The target is the sulfurtransferase TusA from Alphaproteobacteria: MQGKQDAVNGVARVTENTLDLMGLKCPLPVLKTKKALSRLNAGAELTVQTTDPMAEIDIPHFCQEQGHTLVNKEKTETGHSFVIRKG

The starting binder is an antibody Fv with heavy and light variable domains: VH: QVQLVQSGAEVKKPGSSVKVSCKASGGTFSNVIISWVRQAPGQGLEYLGYIVPTYGITNYNEKFKGRVTITADKSTSTAYMELSSLRSEDTAVYYCARSNYFYYLTDDDEEVWGQGTMVTVSS VL: DVVMTQSPLSLPVTLGQPASISCRSSQSLDEEFLHLFLNWFQQRPGQSPRRLIYKASNRASGVPDRFSGSGSGTDFTLKISRVEAEDVGVYYCMQTLNLPPTFGQGTKLEIK

Structure prediction before any mutation:
């Protein structure tokens, strides 16, 4: 699913970014999230998927420290999914 | 200034367990990581694992997983490391260390080490 | 496990002269971030380790400015501009980017 270059299916134009960080452990999820956000414009949303329990601490703290909005946090079968809006 | 004071030296037999305490004074356990590191006589430093006391989250070096248990008591600002099934190779000084968990996001660095606890395993 | 390799392992130095210790990581994956998690420690004889440098180049509080760190990628260096008698001890690099955190073997600095 994902990648910036993936085709638009002709239904709608939506800037949607998903970052699969499952299997990665602290501090890599937050570092890669920060890198991905640096390539987005303010107001864009990034979905981040993680399995490391530390990401539940790291990602919200990162958002607070760097001025991003944590739009959503959901528990998944293997970890968590975060939606972040770039500030 | 935060100080870490560890429990006293111990002499143990092979097959037994040891539990070392690490008490912090002059600071909080909020947003910190407590690490455990050991040093066998004349040898280098070896990481055992850590705990983030606020959340109770632990991580262990796989070399010691199954034998090491790290816990913390926030009300007394004390962390503990228990090593089971002791062997002569576990003879070492055991250190605790406290650092800011989020230091990689800020430039504020505070890291403090305990005085060390000598554990001798006699066969 | 990420192996941190220090060189030299034994470093005799004349008082007042510079000293340099290198540290190299075995793993290049995510190396762009390694410098944020590269630390240097000093252990004086009979004492606990003490952090000297964090984030590859930042001096910890209370560390004299004769100590400096540099490097990026997988290669890092600790320098002492003028060695003093109190600098005797063992120096370790450590990475905390990849679990488990790992130390270099140590470099024993001695006054010759």
């Amino acid at each position: 699913m994902q990648g910036k270059q993936d085709a638009v299916n002709g239904v709608a134009r939506v800037t949607e970014n998903t970052l699969d960080l499952m299997g990665l452990k602290c501090p890599l999820p937050v570092l890669k999230t920060k890198k991905a956000l640096s390539r987005l414009n303010a107001g864009a949303e990034l979905t981040v998927q993680t399995t490391d329990p530390m990401a539940e601490i790291d990602i919200p703290h990162f958002c607070q420290e760097q001025g991003h909005t944590l739009v959503n946090k959901e528990k998944t079968e293997t970890g968590h999914s975060f939606v972040i809006r770039k500030g | 200034q935060v100080q870490l004071v560890q429990s006293g030296a111990e002499v143990k037999k092979p097959g037994s367990s040891v539990k070392v305490s690490c008490k912090a004074s002059g600071g909080t356990f909020s947003n910190v990581i407590i690490s455990w590191v050991r040093q066998a006589p004349g040898q280098g430093l070896e990481y055992l694992g850590y705990i983030v006391p606020t959340y109770g989250i632990t991580n262990y070096n796989e070399k010691f997983k199954g034998r090491v248990t790290i816990t913390a008591d926030k009300s007394t600002s004390t962390a503990y490391m228990e090593l089971s099934s002791l062997r002569s190779e576990d003879t070492a000084v055991y250190y605790c260390a406290r650092s800011n968990y989020f230091y990689y996001l800020t430039d504020d660095d505070e890291e403090v080490w305990g005085q060390g606890t000598m554990v001798t395993v006699s066969s | 496990d990420v192996v941190m390799t220090q060189s030299p392992l034994s470093l005799p130095v004349t008082l007042g002269q510079p000293a340099s210790i290198s540290c190299r990581s075995s793993q290049s994956l995510d190396e762009e971030f390694l410098h944020l998690f590269l630390n240097w420690f000093q252990q004086r004889p009979g004492q606990s380790p003490r952090r000297l440098i964090y984030k590859a180049s930042n001096r910890a509080s209370g560390v004299p400015d004769r100590f400096s760190g540099s490097g990026s990628g997988t290669d890092f260096t600790l320098k002492i501009s003028r060695v003093e008698a109190e600098d005797v001890g063992v120096y370790y690099c450590m990475q905390t980017l990849n679990l488990p955190p790992t130390f270099g073997q140590g470099t024993k600095l001695e006054i010759k």

The site on TusA is mostly helical and has two parts. In one, Pro27, Leu28, Val30 and Leu31 offer a nonpolar surface alongside Lys25, Lys32 and Lys35. The other includes Pro53, Met54, Ile57, Asp58 and His61. The light chain faces the first part, while the heavy chain covers the second and reaches into the first. Residues are numbered sequentially along each chain, without an antibody numbering scheme.

All structures here are computer models, and every effect on binding is predicted from them rather than measured. Each mutant is made from, and compared with, the best design so far, called the current lead.

## Heavy F102W

Problem: Does the heavy F102W mutant lose affinity for TusA?

Solution: No, predicted affinity is preserved. In CDR-H3, Phe102 rests against target Ile57, Asp58 and His61. Tryptophan still meets Ile57 and His61, and it forms a hydrogen bond to Asp58 in place of packing there. The larger ring and polar contact bring no clear advantage, so the starting design remains the current lead.

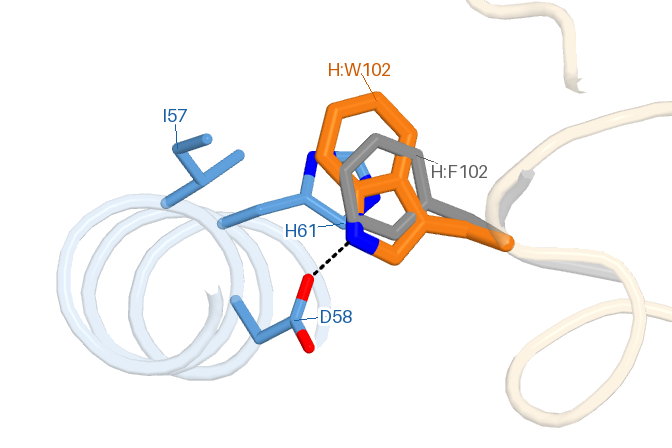
Heavy F102W, with the old side chain in gray, the new one in orange, and target Ile57, Asp58 and His61 in blue. In every panel, a dashed line is a polar contact in that particular model; the discussion ignores those that don't recur across predictions.

## Heavy Y55F

Problem: Is heavy Y55F a neutral change as far as binding goes?

Solution: Yes, it is predicted to be neutral. Either ring at this CDR-H2 position lies against target Ile57, which suggests that the tyrosine hydroxyl adds little. Heavy Tyr101 stops packing against target Asp58, at no evident cost. The current lead keeps Tyr55.

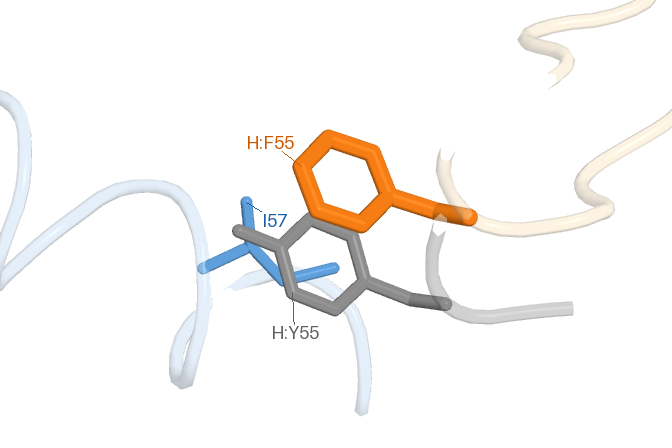
Heavy Y55F beside target Ile57.

## Light E32Q

Problem: Consider light E32Q. Does it raise, lower, or preserve binding?

Solution: It preserves computed binding. Glu32 in CDR-L1 lies against target Lys35 and forms a salt bridge with it. Glutamine, similar in size but uncharged, only grazes that lysine. The bridge appears dispensable in this background, but the substitution gains nothing and is not kept.

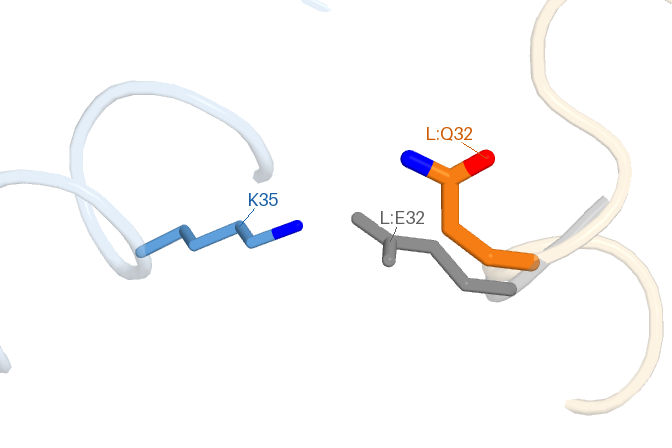
Light E32Q beside target Lys35.

## Light L29E

Problem: Is this binder improved by light L29E?

Solution: It appears so, as predicted binding improves. Neither leucine nor glutamate at this CDR-L1 position makes a lasting contact with TusA, so the contacts do not explain the gain. Extra negative charge might suit a loop facing target lysines, though that is conjecture. This mutant becomes the current lead.

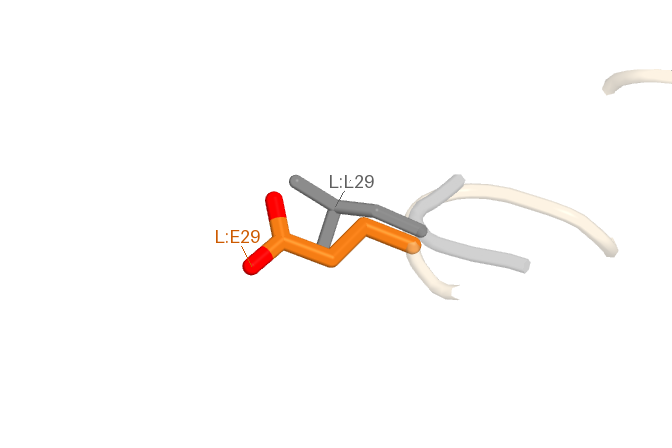
Light L29E, with no target residue near enough to be drawn.

## Heavy L105V

Problem: Is the heavy L105V mutant better, worse, or the same as the current lead for binding TusA?

Solution: Better, by prediction. Leu105 in CDR-H3 contacts target Phe62, whereas the shorter valine meets target Glu65. Neighboring heavy Tyr104 gives up target Pro27 and takes over the contact with Phe62. The benefit may therefore come from how the loop settles around a smaller residue. The current lead now carries light L29E + heavy L105V.

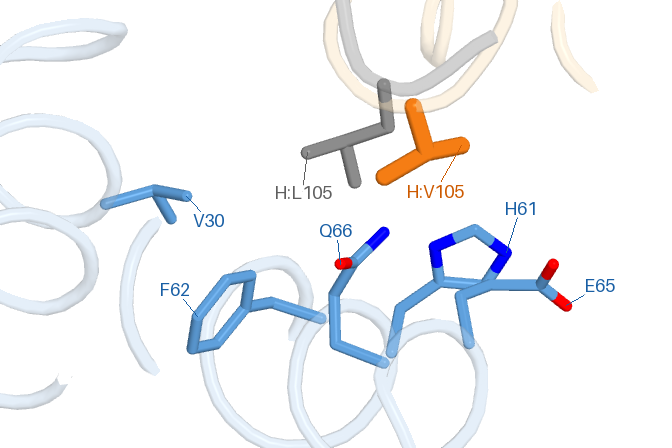
Heavy L105V with target Val30, His61, Phe62, Glu65 and Gln66.

## Light F37L

Problem: Would light F37L be a step backward for this binder?

Solution: No, the prediction is more like standing still. Phe37 in CDR-L1 spans target Pro27 and Leu31. Leucine reaches only Pro27, while light Phe33 picks up target Lys32. A smaller nonpolar side chain seems adequate here, but with no improvement, Phe37 stays.

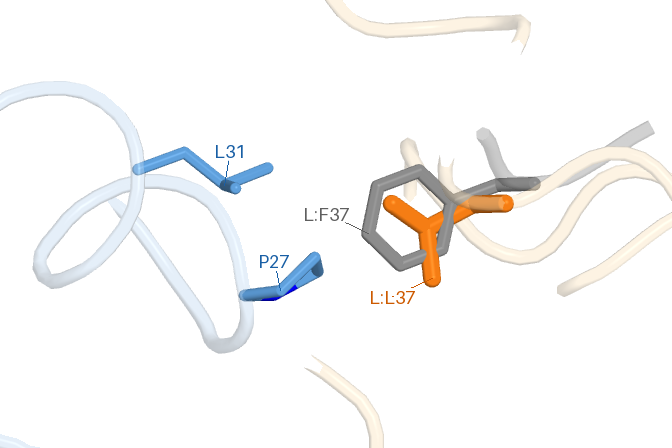
Light F37L beside target Pro27 and Leu31.

## Heavy Y101L

Problem: Does the heavy Y101L mutant lose affinity for the target?

Solution: No, modelled affinity holds. Tyr101 in CDR-H3 sits against target Met54 and hydrogen-bonds to target Asp58. Leucine loses that bond and merely brushes target Met54 and Ile57. Elsewhere, heavy Ile57 gains contact with target Ile57, and heavy Tyr104 leaves target Phe62. The tyrosine's interactions appear either modest in value or readily offset. The current lead is unchanged.

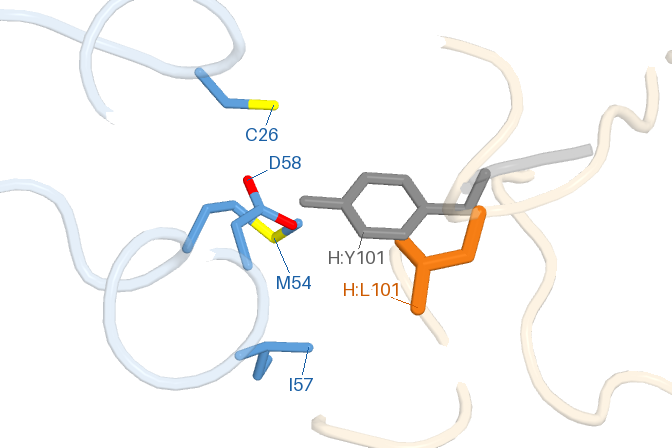
Heavy Y101L with target Cys26, Met54, Ile57 and Asp58.

## Light F33I

Problem: Is light F33I neutral for binding?

Solution: No, it is predicted to be severely detrimental. In the current lead, Phe33 of CDR-L1 lies against target Leu31. With isoleucine, the binder cannot be placed reliably on TusA, so there are no new contacts to interpret. A broad, flat ring may provide a fit that a shorter, branched side chain cannot. Phe33 is retained.

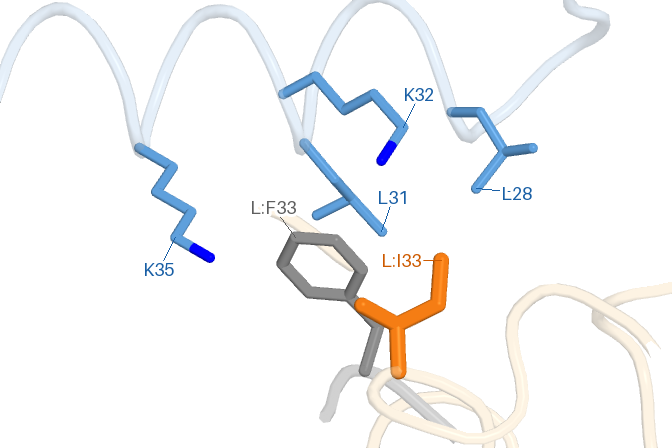
Light F33I with target Leu28, Leu31, Lys32 and Lys35.

## Light L97I

Problem: Consider light L97I. Does binding rise, fall, or hold?

Solution: Predicted binding falls. Leu97 in CDR-L3 touches target Pro27 and Leu28, while isoleucine shifts to Leu28 and Leu31. Light Phe33 gains target Lys35, but heavy Tyr104 loses target Val30 and Phe62. Leucine and isoleucine are the same size, so the likely issue is shape: branching closer to the backbone may disturb packing across both chains. The substitution is dropped.

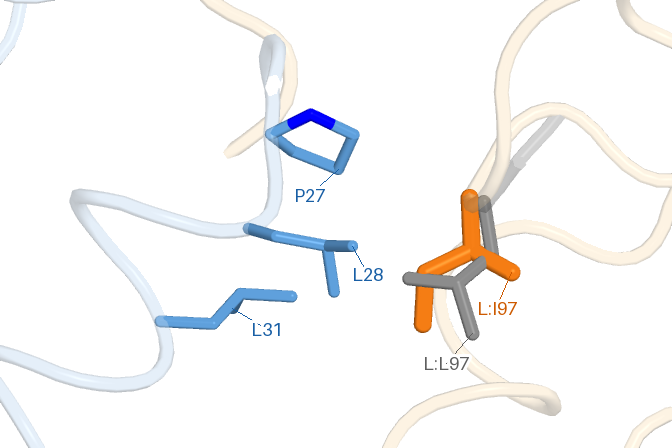
Light L97I with target Pro27, Leu28 and Leu31.

## Heavy I57S

Problem: Is the binder improved by heavy I57S?

Solution: It appears not; computed binding worsens. Heavy Ile57 in CDR-H2 covers target Pro53 and Met54, and the small, polar serine retains only Met54. Heavy Val52 also loses target Met54, light Leu97 loses target Leu28, and light Leu99 loses target Lys25, although light Phe33 gains target Lys32. Nonpolar bulk here probably helps seat the wider interface. The current lead keeps its isoleucine.

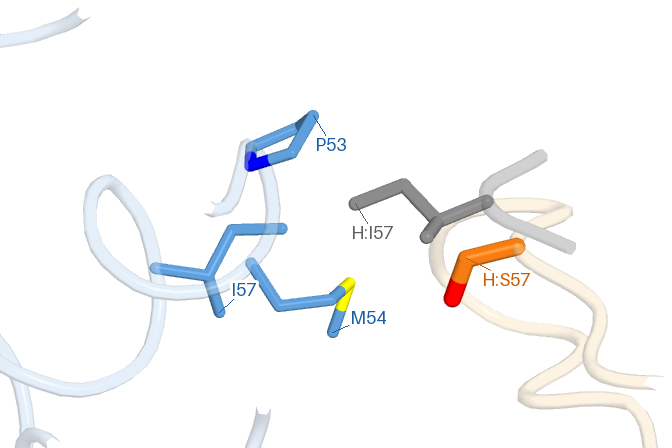
Heavy I57S with target Pro53, Met54 and Ile57.

## Light E32Q in a new background

Problem: With light L29E + heavy L105V in place, is the light E32Q mutant better, worse, or the same as the current lead?

Solution: Far worse, according to the prediction. As before, the salt bridge to target Lys35 gives way to a glancing contact, and this time heavy Ile57 also gains target Ile57. These contacts do not explain why a previously neutral substitution is now so costly. The charge may matter more in this background, but neither earlier substitution can be singled out as the cause. Light Glu32 stays.

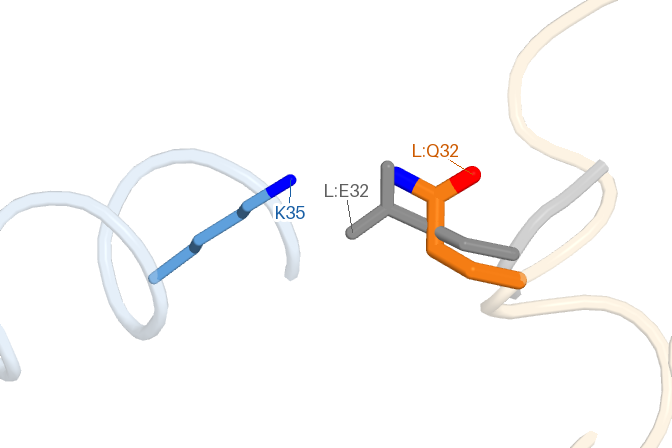
Light E32Q next to target Lys35.

## Light L99F

Problem: Would light L99F be a step backward?

Solution: No, it is a predicted step forward. Both leucine and phenylalanine at this CDR-L3 position lie against target Lys25. With the ring present, heavy Asn59 in CDR-H2 also meets that lysine and hydrogen-bonds to it. An aromatic face can suit both the hydrocarbon stem and the positive tip of a lysine, and here it may help hold Lys25 between the chains. Light L99F joins the current lead.

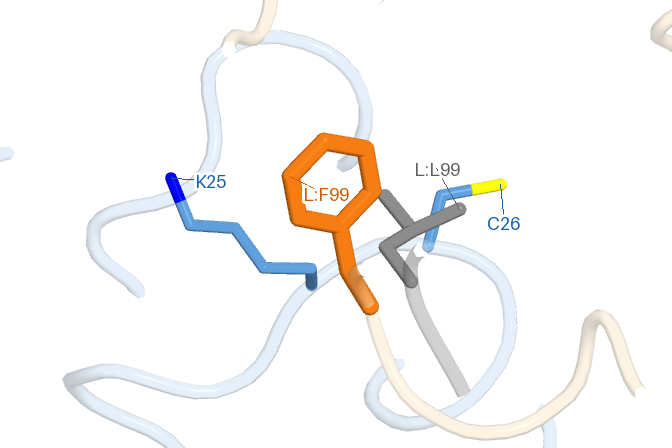
Light L99F beside target Lys25 and Cys26.

## Light D30G

Problem: Does the light D30G mutant lose affinity for TusA?

Solution: Yes, affinity is predicted to drop. Asp30 in CDR-L1 rests on target Leu28 and forms a salt bridge with target Lys32. Glycine has no side chain and maintains neither contact. Lost charge pairing, lost packing and a more flexible loop could all contribute. Asp30 is kept.

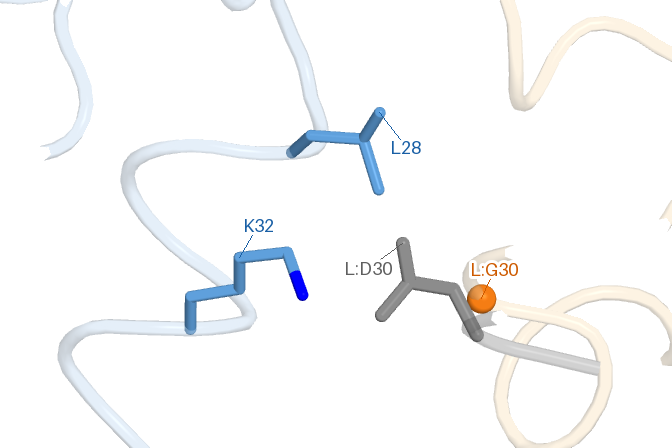
Light D30G with target Leu28 and Lys32.

## Heavy Y101D

Problem: Is heavy Y101D a neutral substitution as far as binding goes?

Solution: Yes, it is neutral in the model. In the current lead, Tyr101 contacts only target Met54, and aspartate just skims target Met54 and Ile57. Its CDR-H3 neighbors may compensate, since heavy Phe102 gains target Ile57 and heavy Tyr103 gains target Cys26 and Pro27. As with leucine, removing the ring has little net effect, and the current lead stands.

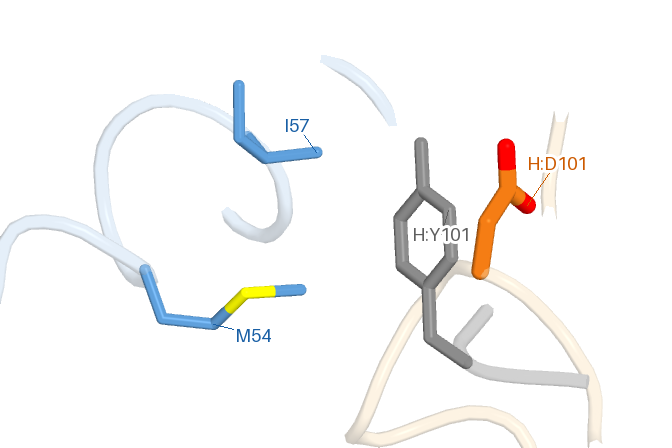
Heavy Y101D beside target Met54 and Ile57.

## Light L97F

Problem: Consider light L97F. Does it raise, lower, or preserve binding to the target?

Solution: It lowers predicted binding sharply. Leu97 now contacts target Leu28. Phenylalanine reaches both Leu28 and Leu31, while light Asp30 loses its packing against Leu28 and heavy Phe102 gains target Ile57. Both replacements for Leu97 reach target Leu31 and both fare worse, suggesting that leucine's shape matters more than added contact. The substitution is not kept.

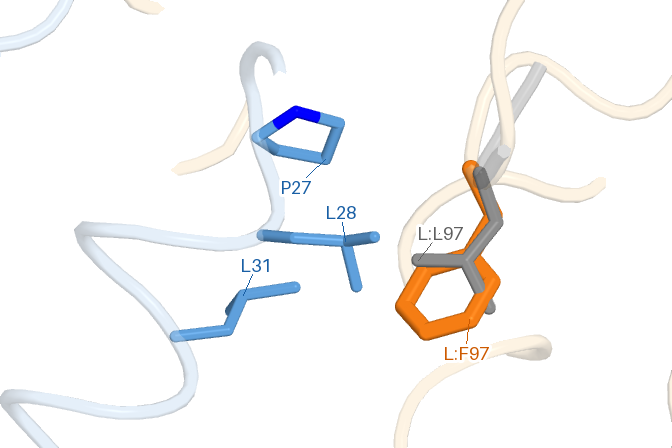
Light L97F with target Pro27, Leu28 and Leu31.

## The resulting design

The best design overall carries light L29E + heavy L105V + light L99F and is predicted to bind far better than the starting Fv.

Its sequence is: VH: QVQLVQSGAEVKKPGSSVKVSCKASGGTFSNVIISWVRQAPGQGLEYLGYIVPTYGITNYNEKFKGRVTITADKSTSTAYMELSSLRSEDTAVYYCARSNYFYYVTDDDEEVWGQGTMVTVSS VL: DVVMTQSPLSLPVTLGQPASISCRSSQSEDEEFLHLFLNWFQQRPGQSPRRLIYKASNRASGVPDRFSGSGSGTDFTLKISRVEAEDVGVYYCMQTLNFPPTFGQGTKLEIK

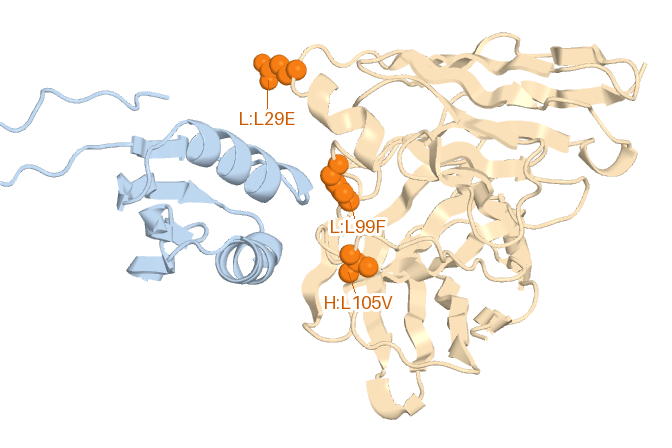
The whole final complex, with TusA in pale blue, the binder in pale orange, and side chains that differ from the start as orange spheres.

## What TusA wants from a binder

Against target Pro27, Leu28 and Leu31, the predictions favor nonpolar side chains of particular shapes, especially light Phe33 and Leu97. Light position 37 is more forgiving and accepts leucine. They also favor an acidic CDR-L1, with light Asp30 paired to target Lys32, light Glu32 paired to target Lys35, and light Glu29 helping without steady contact. At target Lys25, the preferred arrangement is aromatic light Phe99 accompanied by a hydrogen bond from heavy Asn59.

On the heavy chain, the predictions favor nonpolar bulk at position 57, over target Pro53 and Met54, and valine over leucine at 105. Heavy positions 55, 101 and 102 tolerate the substitutions tried but gain nothing from them.

The models argue against replacing light Phe33 with isoleucine, reshaping or enlarging light Leu97, shrinking heavy Ile57 to serine, and removing the acidic side chains at light 30 and 32. Light Glu32 adds a caution: a residue that seems dispensable in one background can matter greatly in another.